# Mutations in a minibinder against an Amycolatopsis baseplate protein J-like domain

Target, a baseplate protein J-like domain-containing protein from Amycolatopsis: MISEELRDTDVVAELQLWFPARDLATAVEACQGLIAGLGAWRFSIGPGNTDPPGPYDARLVIRSRSREGESAIQAIRRVALGHLEVIGLDPALLEIVELRGRPFGRVFRAELPDGIRATMIVERGRDPFGTEPEEIETEELEPLGPEGGFDEDEIRELMDLVHAATSTRIVIVAEISGADGIDAREMVRELAGDLRRQTFPSEEDIEVSEPRRRPSGTIEVAALVGGTEREAFEAVEAAARALRTFTWLEPAPVDDPRREDYFAVEAVPQEQFVRLEVHAATGLGVFG

Starting binder, 63 residues: MSRRIRFIDTPYTEEEILEMIFNARRITVELQRRGNSLVGKVIITDPEGENETVVPFEMPSRR

Computed backbone of the complex, before any changes:
């Protein structure tokens, strides 16, 4: 649902980026700052239209208002130069061209750090690139500024969803005897902290589940240690090596029809830990 | 302070959505501001490029 009326005098930029990225997570990392800095309100990220997938690309759409009294060319130039400044590209790359009586701003094959290539087209119109939904609802809502309606923290929170979906997450699961729920949670939190300090650094708080009493009388607790760039098998191996006070069995795949890359490693029971496991897979949480 | 995305109007669990994003050929996000909230949708194109799953969401706005 669009909160602002689209106008024929709007200036719309389409930025296309090509990455040397081989996967979605790397592409997202490369472009999230640009999405936020430009205030893109529509973006699309994926591999090229080839099989096997080609280089990853991103398509960002940014809408700006014209100012009172601006001609089409004046508006296009102002908006395009502003975007180039945010991107960090040379303003001299901008060409203003006219096709069939309609002016366009364009930037061909610009190069960005880390091997990223960019192309931008800027045009005046309501929906010059055909990105408008078939049905657009217009409501009187709090107006946003003409350049970008979303700040970096808002975009980052949205992109955290993609990062969570594309990164391996590590969860400790324990079944503890002889402790109440509060003590069990603290025991598992301490193990998660040990893993973070040694192997999986993170600035986020350790998320610990509510304790669950098992029929046997033990308490089950899980803790989210964090994410990692390692693959799931390597992640559980690293966790087992870091938690040296336990004797670990060999890592094993976990049969989960929703996940192909899911591994767990189990410790030999000792002391109050009747069961202790480290799980690694994409998108794991303390309840899953 | 973190804000949290809340998926709405979908039969899928968050875990299922994350897995679909992980396996996606392409992710498209559309955003809009509605009062003090951001609303939008994630459009998840399957690995074969044949199907799209649309998952609406909302989150609080900081503006």
């Amino acid at each position: 649902m669009i909160s602002e009326e689209l106008r024929d005098t709007d200036v719309v930029a389409e930025l296309q980026l090509w990455f040397p990225a081989r996967d979605l997570a790397t592409a997202v990392e490369a472009c999230q700052g640009l999405i936020a800095g430009l205030g893109a309100w529509r973006f699309s990220i994926g591999p090229g239209n080839t099989d096997p997938p080609g280089p990853y690309d991103a398509r960002l759409v940014i809408r700006s208002r014209s100012r009172e009294g601006e001609s089409a060319i004046q508006a296009i130039r102002r908006v395009a130069l502003g975007h180039l400044e945010v991107i960090g590209l040379d303003p001299a790359l901008l060409e203003i061209v006219e096709l069939r009586g309609r002016p366009f701003g364009r930037v061909f094959r610009a190069e960005l750090p880390d091997g990223i290539r960019a192309t931008m087209i800027v045009e005046r119109g309501r929906d010059p690139f055909g990105t408008e939904p078939e049905e657009i609802e217009t409501e009187e809502l709090e107006p946003l500024g003409p350049e970008g309606g979303f700040d970096e923290d808002e975009i980052r929170e949205l992109m955290d969803l993609v990062h969570a979906a594309t990164s391996t997450r590590i969860v400790i699961v324990a079944e503890i005897s002889g402790a109440d729920g509060i003590d069990a949670r603290e025991m598992v939190r301490e193990l998660a902290g040990d893993l973070r300090r040694q192997t999986f650094p993170s600035e986020e708080d350790i998320e610990v589940s509510e304790p669950r009493r098992r029929p046997s009388g033990t308490i089950e607790v899980a803790a989210l240690v964090g994410g990692t760039e390692r693959e799931a098998f390597e992640a559980v191996e690293a966790a087992a090596r870091a938690l040296r006070t336990f004797t670990w069995l060999e890592p094993a795949p976990v049969d989960d029809p929703r996940r192909e890359d899911y591994f767990a490693v189990e410790a030999v029971p000792q002391e109050q830990f009747v069961r202790l496991e480290v799980h690694a897979a994409t998108g794991l949480g303390v309840f899953g | 302070m973190s804000r949290r995305i809340r998926f709405i109007d979908t039969p899928y669990t968050e875990e299922e959505i994350l897995e679909m994003i992980f396996n996606a050929r392409r992710i498209t996000v559309e955003l809009q501001r509605r009062g003090n909230s951001l609303v939008g949708k994630v459009i998840i194109t399957d690995p074969e490029g044949e199907n799209e799953t649309v998952v609406p969401f909302e989150m609080p706005s900081r503006r």

The site centered on a target strand, W41 to G48, and a target helix, E154 to T166. The binder's first strand paired with the target strand, while its helix and other strands lay against the target helix. All structures, and all verdicts on binding, were computed rather than measured. Each variant was built on, and compared with, the best design up to that point, called the baseline.

## The paired strand and neighboring contacts

Introduced into the starting binder, R26Q/N36Y was a predicted setback for binding. Binder R26 had formed a salt bridge with target D57 and hydrogen bonds with S44. The shorter, neutral glutamine only rested against S44 and G46, and binder T28 also lost its hydrogen bond to S44. Position 36 made no lasting contact in either form, so the lost polar interactions were the likelier cause.

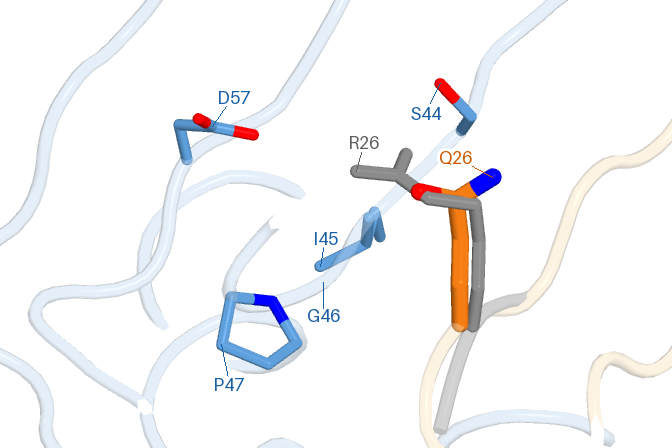
R26Q beside target S44, I45, G46, P47 and D57, with the old side chain in gray, the new one in orange and target residues in blue, as in every close-up. Here and below, any dashes link polar atoms that lie close in one sampled model; the text counts only contacts that most of the models share.

F57P/M59L left the design a weaker binder in the prediction. Both positions were in the binder's third strand, facing the target helix. Proline gave up the contact of F57 with target L158, and L59 kept E157 and L158 but no longer reached E154. Proline lacks a backbone NH and may also have disturbed the strand, although neither mutation was tested alone.

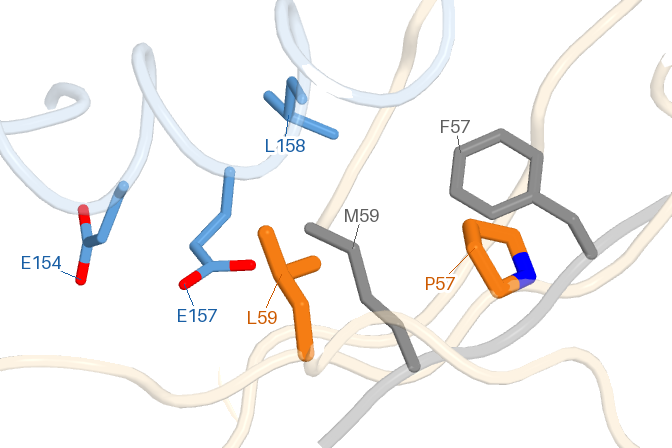
F57P and M59L with target E154, E157 and L158.

The L31W/S61D variant was predicted to bind the target worse. Binder L31 had made a backbone hydrogen bond with target W41 and nestled among W41, F150 and L158. Tryptophan reached A40 but lost both that bond and L158, suggesting that it was too bulky. In the binder's tail, D61 lost the serine's hydrogen bond to target E154, an unsuitable partner for another acid. Either change could have been responsible.

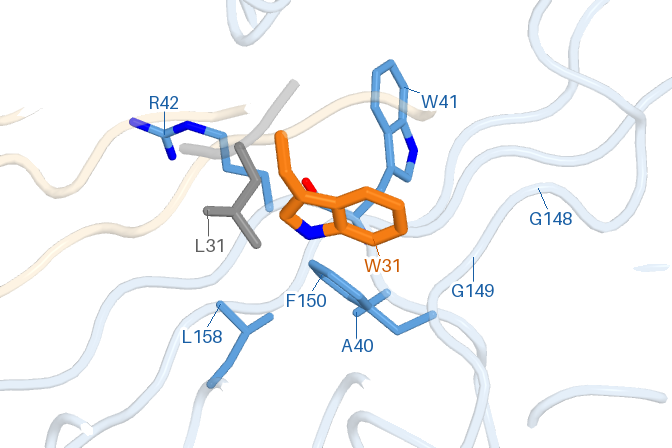
L31W with target A40, W41, R42, G148, G149, F150 and L158.

Given R3M/R26E, the variant was expected to fall short of the baseline. Binder M3 gained a nonpolar contact with target L161, but E26 touched only S44 and had the wrong charge to pair with D57. The hydrogen bond from binder T28 to S44 disappeared again. Any benefit from the methionine was apparently outweighed.

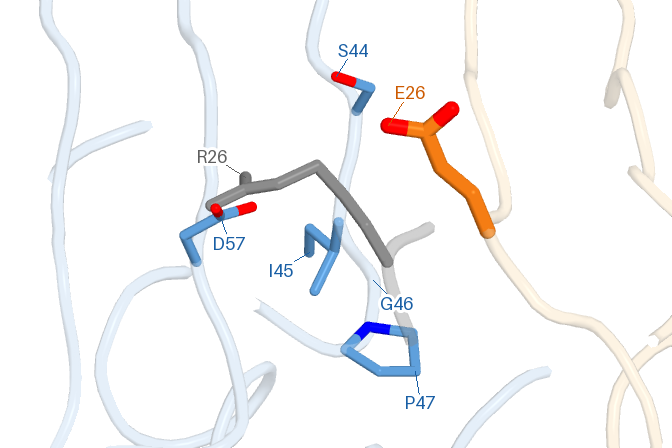
R26E with target S44, I45, G46, P47 and D57.

## Polar side chains of the strand and tail

In the model, E30D/R33H seemed inconsequential for binding. Binder D30, though shorter than glutamate, preserved the salt bridge with target R42. H33 merely grazed L141, giving up the arginine's salt bridge with E154, its hydrogen bond to the G149 backbone and its contact with L144. Those interactions appeared dispensable here, though a new hydrogen bond from binder R26 to the G46 backbone may have compensated.

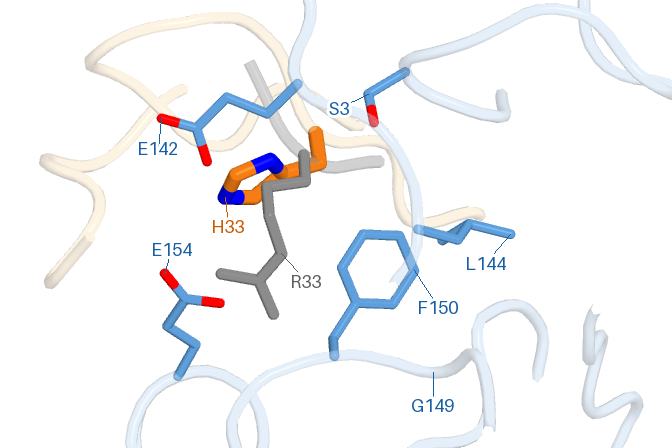
R33H with target S3, E142, L144, G149, F150 and E154.

After R62H, the predicted affinity was about the same. This tail residue lost its salt bridge with target D153 but still lay against D153 and E154, with its backbone hydrogen bond to E154 intact. A charge pair on a loop, where water competes for both partners, often contributes little.

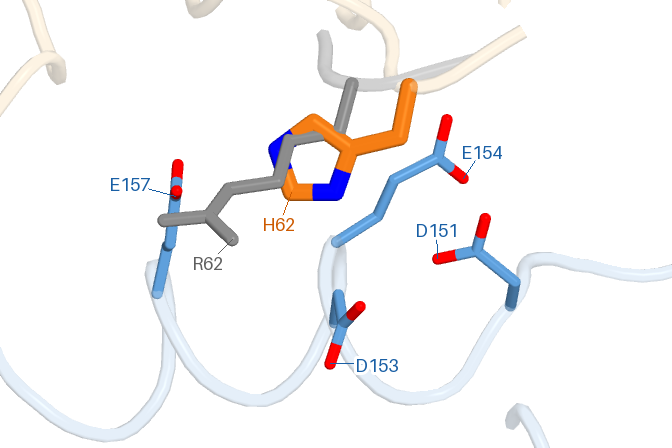
R62H with target D151, D153, E154 and E157.

## Helix and strand contacts

The I21M/R26L pair was a computed setback for binding. In the binder helix, M21 touched target L161 and A165 just as isoleucine had. L26 shifted to P47 and P53 and could make none of the arginine's polar interactions with S44 and D57, while binder T28 again lost its bond to S44. Nonpolar contact at position 26 therefore seemed a poor substitute.

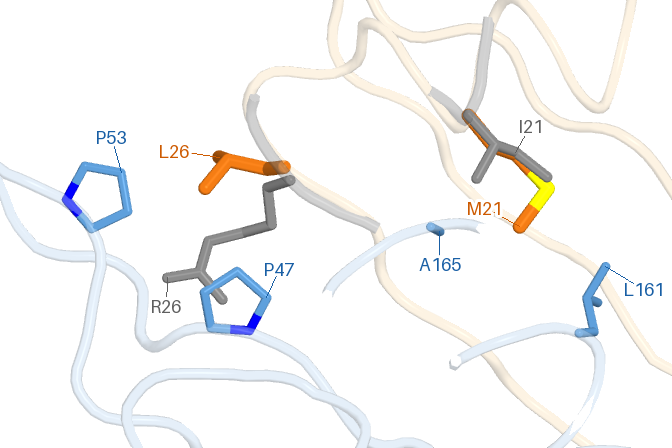
I21M and R26L with target P47, P53, L161 and A165, the old binder laid onto the new pose.

E30Q left the design an equally good binder by prediction. Glutamine still lay against target R42 but could not form the salt bridge. Together with the aspartate variant, this suggested that neither the exact length nor the charge at binder position 30 was critical.

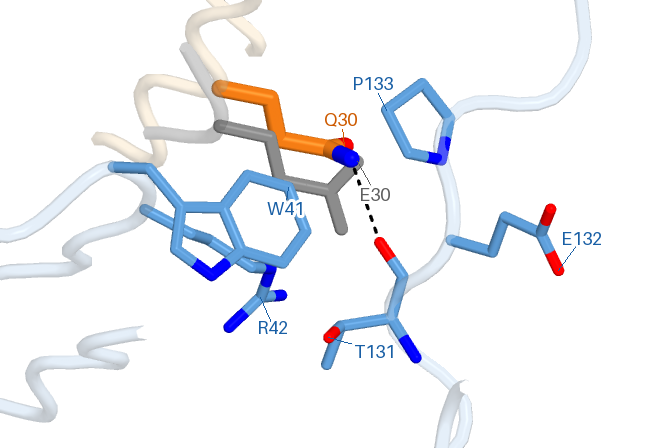
E30Q with target W41, R42, T131, E132 and P133.

The M59Y/R63Y variant was modelled to bind about as well as the baseline. Binder Y59 stayed against target E154 and E157 but lost L158, and the terminal Y63 lost the arginine's contact with G149. Neither contact appeared essential.

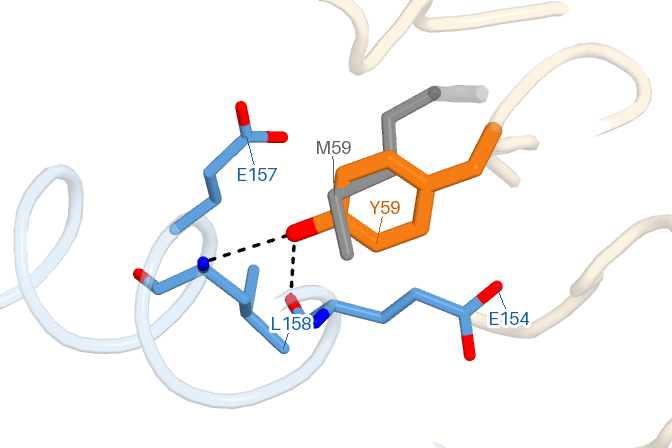
M59Y with target E154, E157 and L158.

With I27V, the variant was expected to bind less tightly than the baseline. Valine retained the backbone hydrogen bond with target I45 but, being one carbon shorter, no longer reached target L24. Because this mutation stood alone, it suggested that the paired strand depended on side-chain packing as well as backbone bonds.

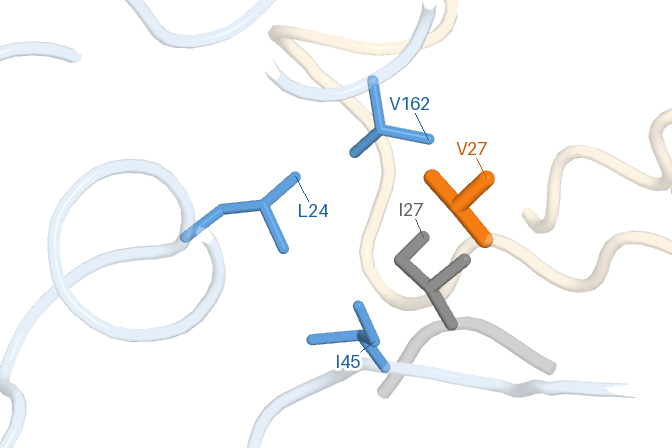
I27V with target L24, I45 and V162.

V29L/R33Q appeared unfavorable to binding in the calculation. Binder L29 kept the valine's backbone bond and side-chain contact with target F43, while Q33 left L144, G149 and E154 for S3. Elsewhere, binder L18 lost L161 and R62 lost its bonds to D153 and E154, although new salt bridges formed. Since histidine at 33 had been tolerated, the larger leucine may have shifted the fit, but the contacts did not settle the cause.

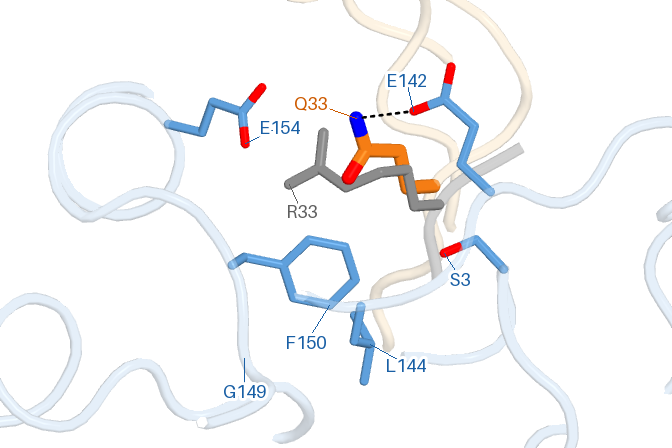
R33Q with target S3, E142, L144, G149, F150 and E154.

## The target helix and adjoining loops

After L18F/M59Q, the predicted affinity was higher, and this variant became the baseline. In the binder helix, F18 kept target L161 and exchanged A164 and A165 for F287, an aromatic partner in a nearby loop. Q59 replaced the methionine's packing with a hydrogen bond to target E157. Binder R26 also gained hydrogen bonds to the backbone of G46 and P47. Both mutations offered plausible gains, and the credit could not be divided.

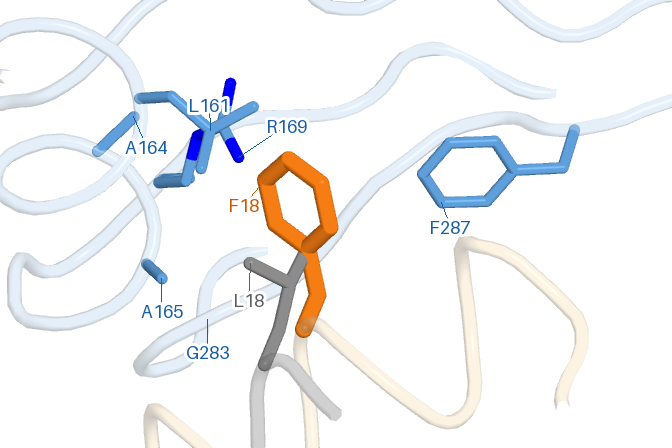
L18F with target L161, A164, A165, R169, G283 and F287.

Introduced into this new baseline, Q59E set predicted binding back. The glutamine's amide had donated a hydrogen bond to target E157, whereas glutamate placed a negative charge beside it. The two side chains are nearly identical in shape, so repulsion and the lost bond were the likely explanation.

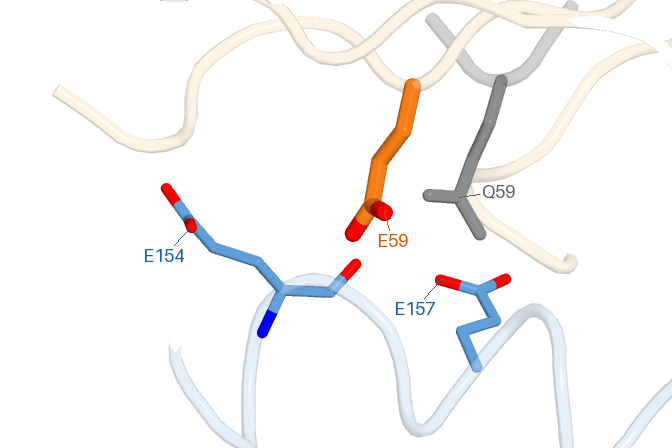
Q59E with target E154 and E157.

I5V/I21L yielded a stronger predicted binder, and both mutations were carried forward. Binder V5 lay against target L158 and L161, where isoleucine had touched E157 and L158, giving it wholly nonpolar partners. L21 kept the contact with A165. Binder I27, which had slipped away from target L24, regained it, while F22 lost R259 and G283. A better overall hydrophobic fit was plausible, but could not be assigned to either mutation.

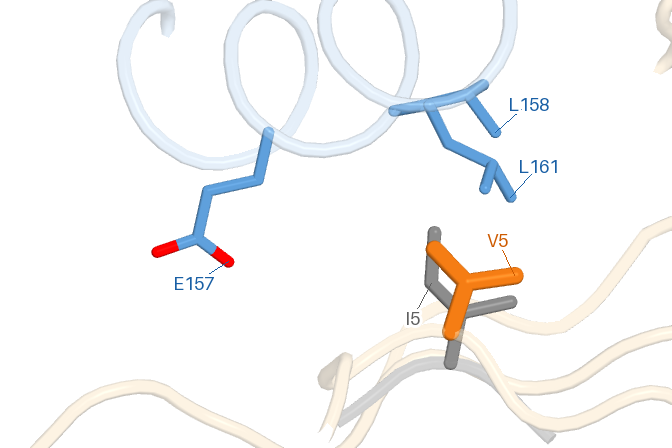
I5V with target E157, L158 and L161.

The F18L/F22R variant was computed to bind about as well as the baseline and was not retained. Binder L18 lost target L161 and only brushed A165. R22 kept the contact with T282 but brought its positive charge near target R259. Both changes looked unhelpful, and apart from a new contact between binder L31 and target I155, the contacts did little to explain the neutral result.

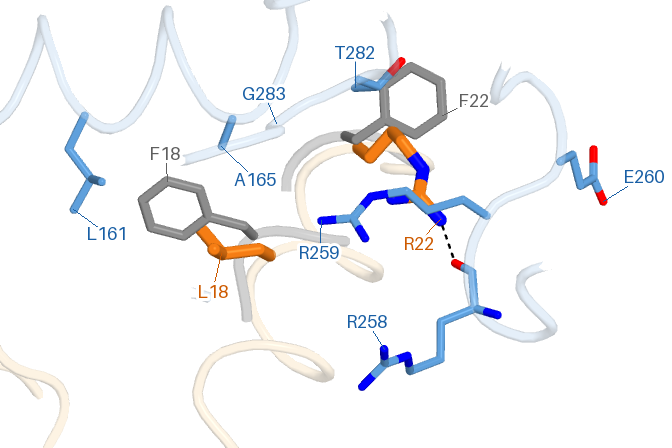
F18L and F22R with target L161, A165, R258, R259, E260, T282 and G283.

Given F22A, the variant was expected to surpass the baseline, and it took its place. Alanine touched target T282 as the phenylalanine had, and neighboring binder N23 gained a hydrogen bond to the R258 backbone. Removing a large ring that made little contact may have let the end of the binder helix settle closer to this loop.

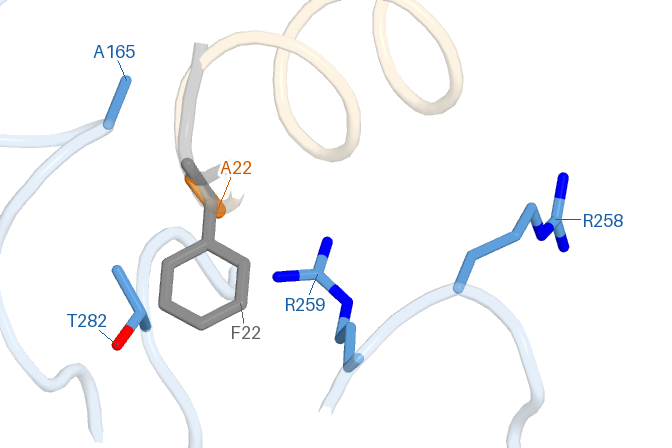
F22A with target A165, R258, R259 and T282.

## The paired strand and the F150 patch

The R26K/L38F pair appeared strongly unfavorable to predicted binding. Binder F38, in the second strand, touched target F150 and E154 just as leucine had. K26 kept the positive charge but only a contact with G46, losing the D57 salt bridge and the hydrogen bonds to S44 and the backbone of G46 and P47. Binder T28 lost its bond to S44 as well. Lysine apparently could not replace arginine's branched set of hydrogen-bond donors, although crowding by F38 was not excluded.

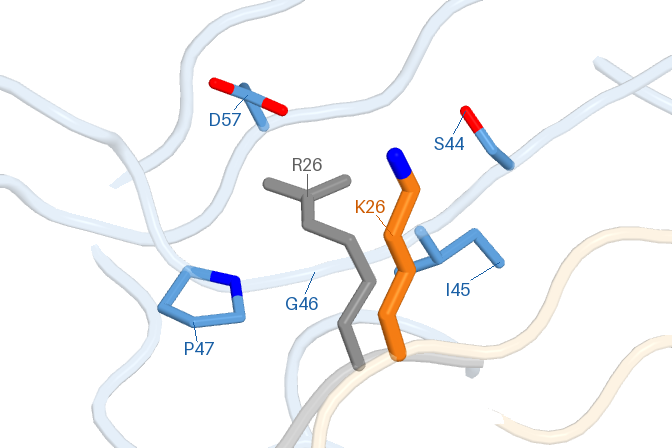
R26K with target S44, I45, G46, P47 and D57.

## The final interface

The best design carried I5V/L18F/I21L/F22A/M59Q. It was predicted to bind far better than the starting binder, with a confidently modelled interface.

Final binder: MSRRVRFIDTPYTEEEIFEMLANARRITVELQRRGNSLVGKVIITDPEGENETVVPFEQPSRR

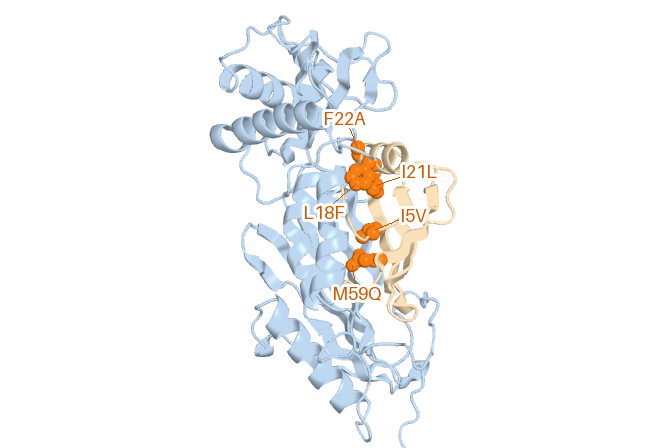
The whole final complex, with the target in pale blue, the binder in pale orange and side chains that differ from the start as orange spheres.

The predictions favored a binder strand paired with target W41, F43 and I45 through binder positions 31, 29 and 27. Isoleucine at 27 reached target L24 where valine fell short, and variants with larger residues at 29 or 31 fared worse. They also favored arginine at binder position 26, engaging target S44, D57 and the G46–P47 backbone. Every variant that replaced it was predicted to be weaker, though each carried a second mutation.

Along the target helix, the predictions favored nonpolar binder side chains against L158, L161 and A165, supplied by V5, F7, F18, L21 and F57, with F18 also reaching target F287. A small residue suited binder position 22, near target T282 and R258. Position 59 was well served by neutral glutamine, whereas the charge at 30 and the tail arginines mattered little. The changes to avoid were an acid facing target E154 or E157, proline in the binder's third strand, and anything that disrupted the hydrogen bonds around binder R26.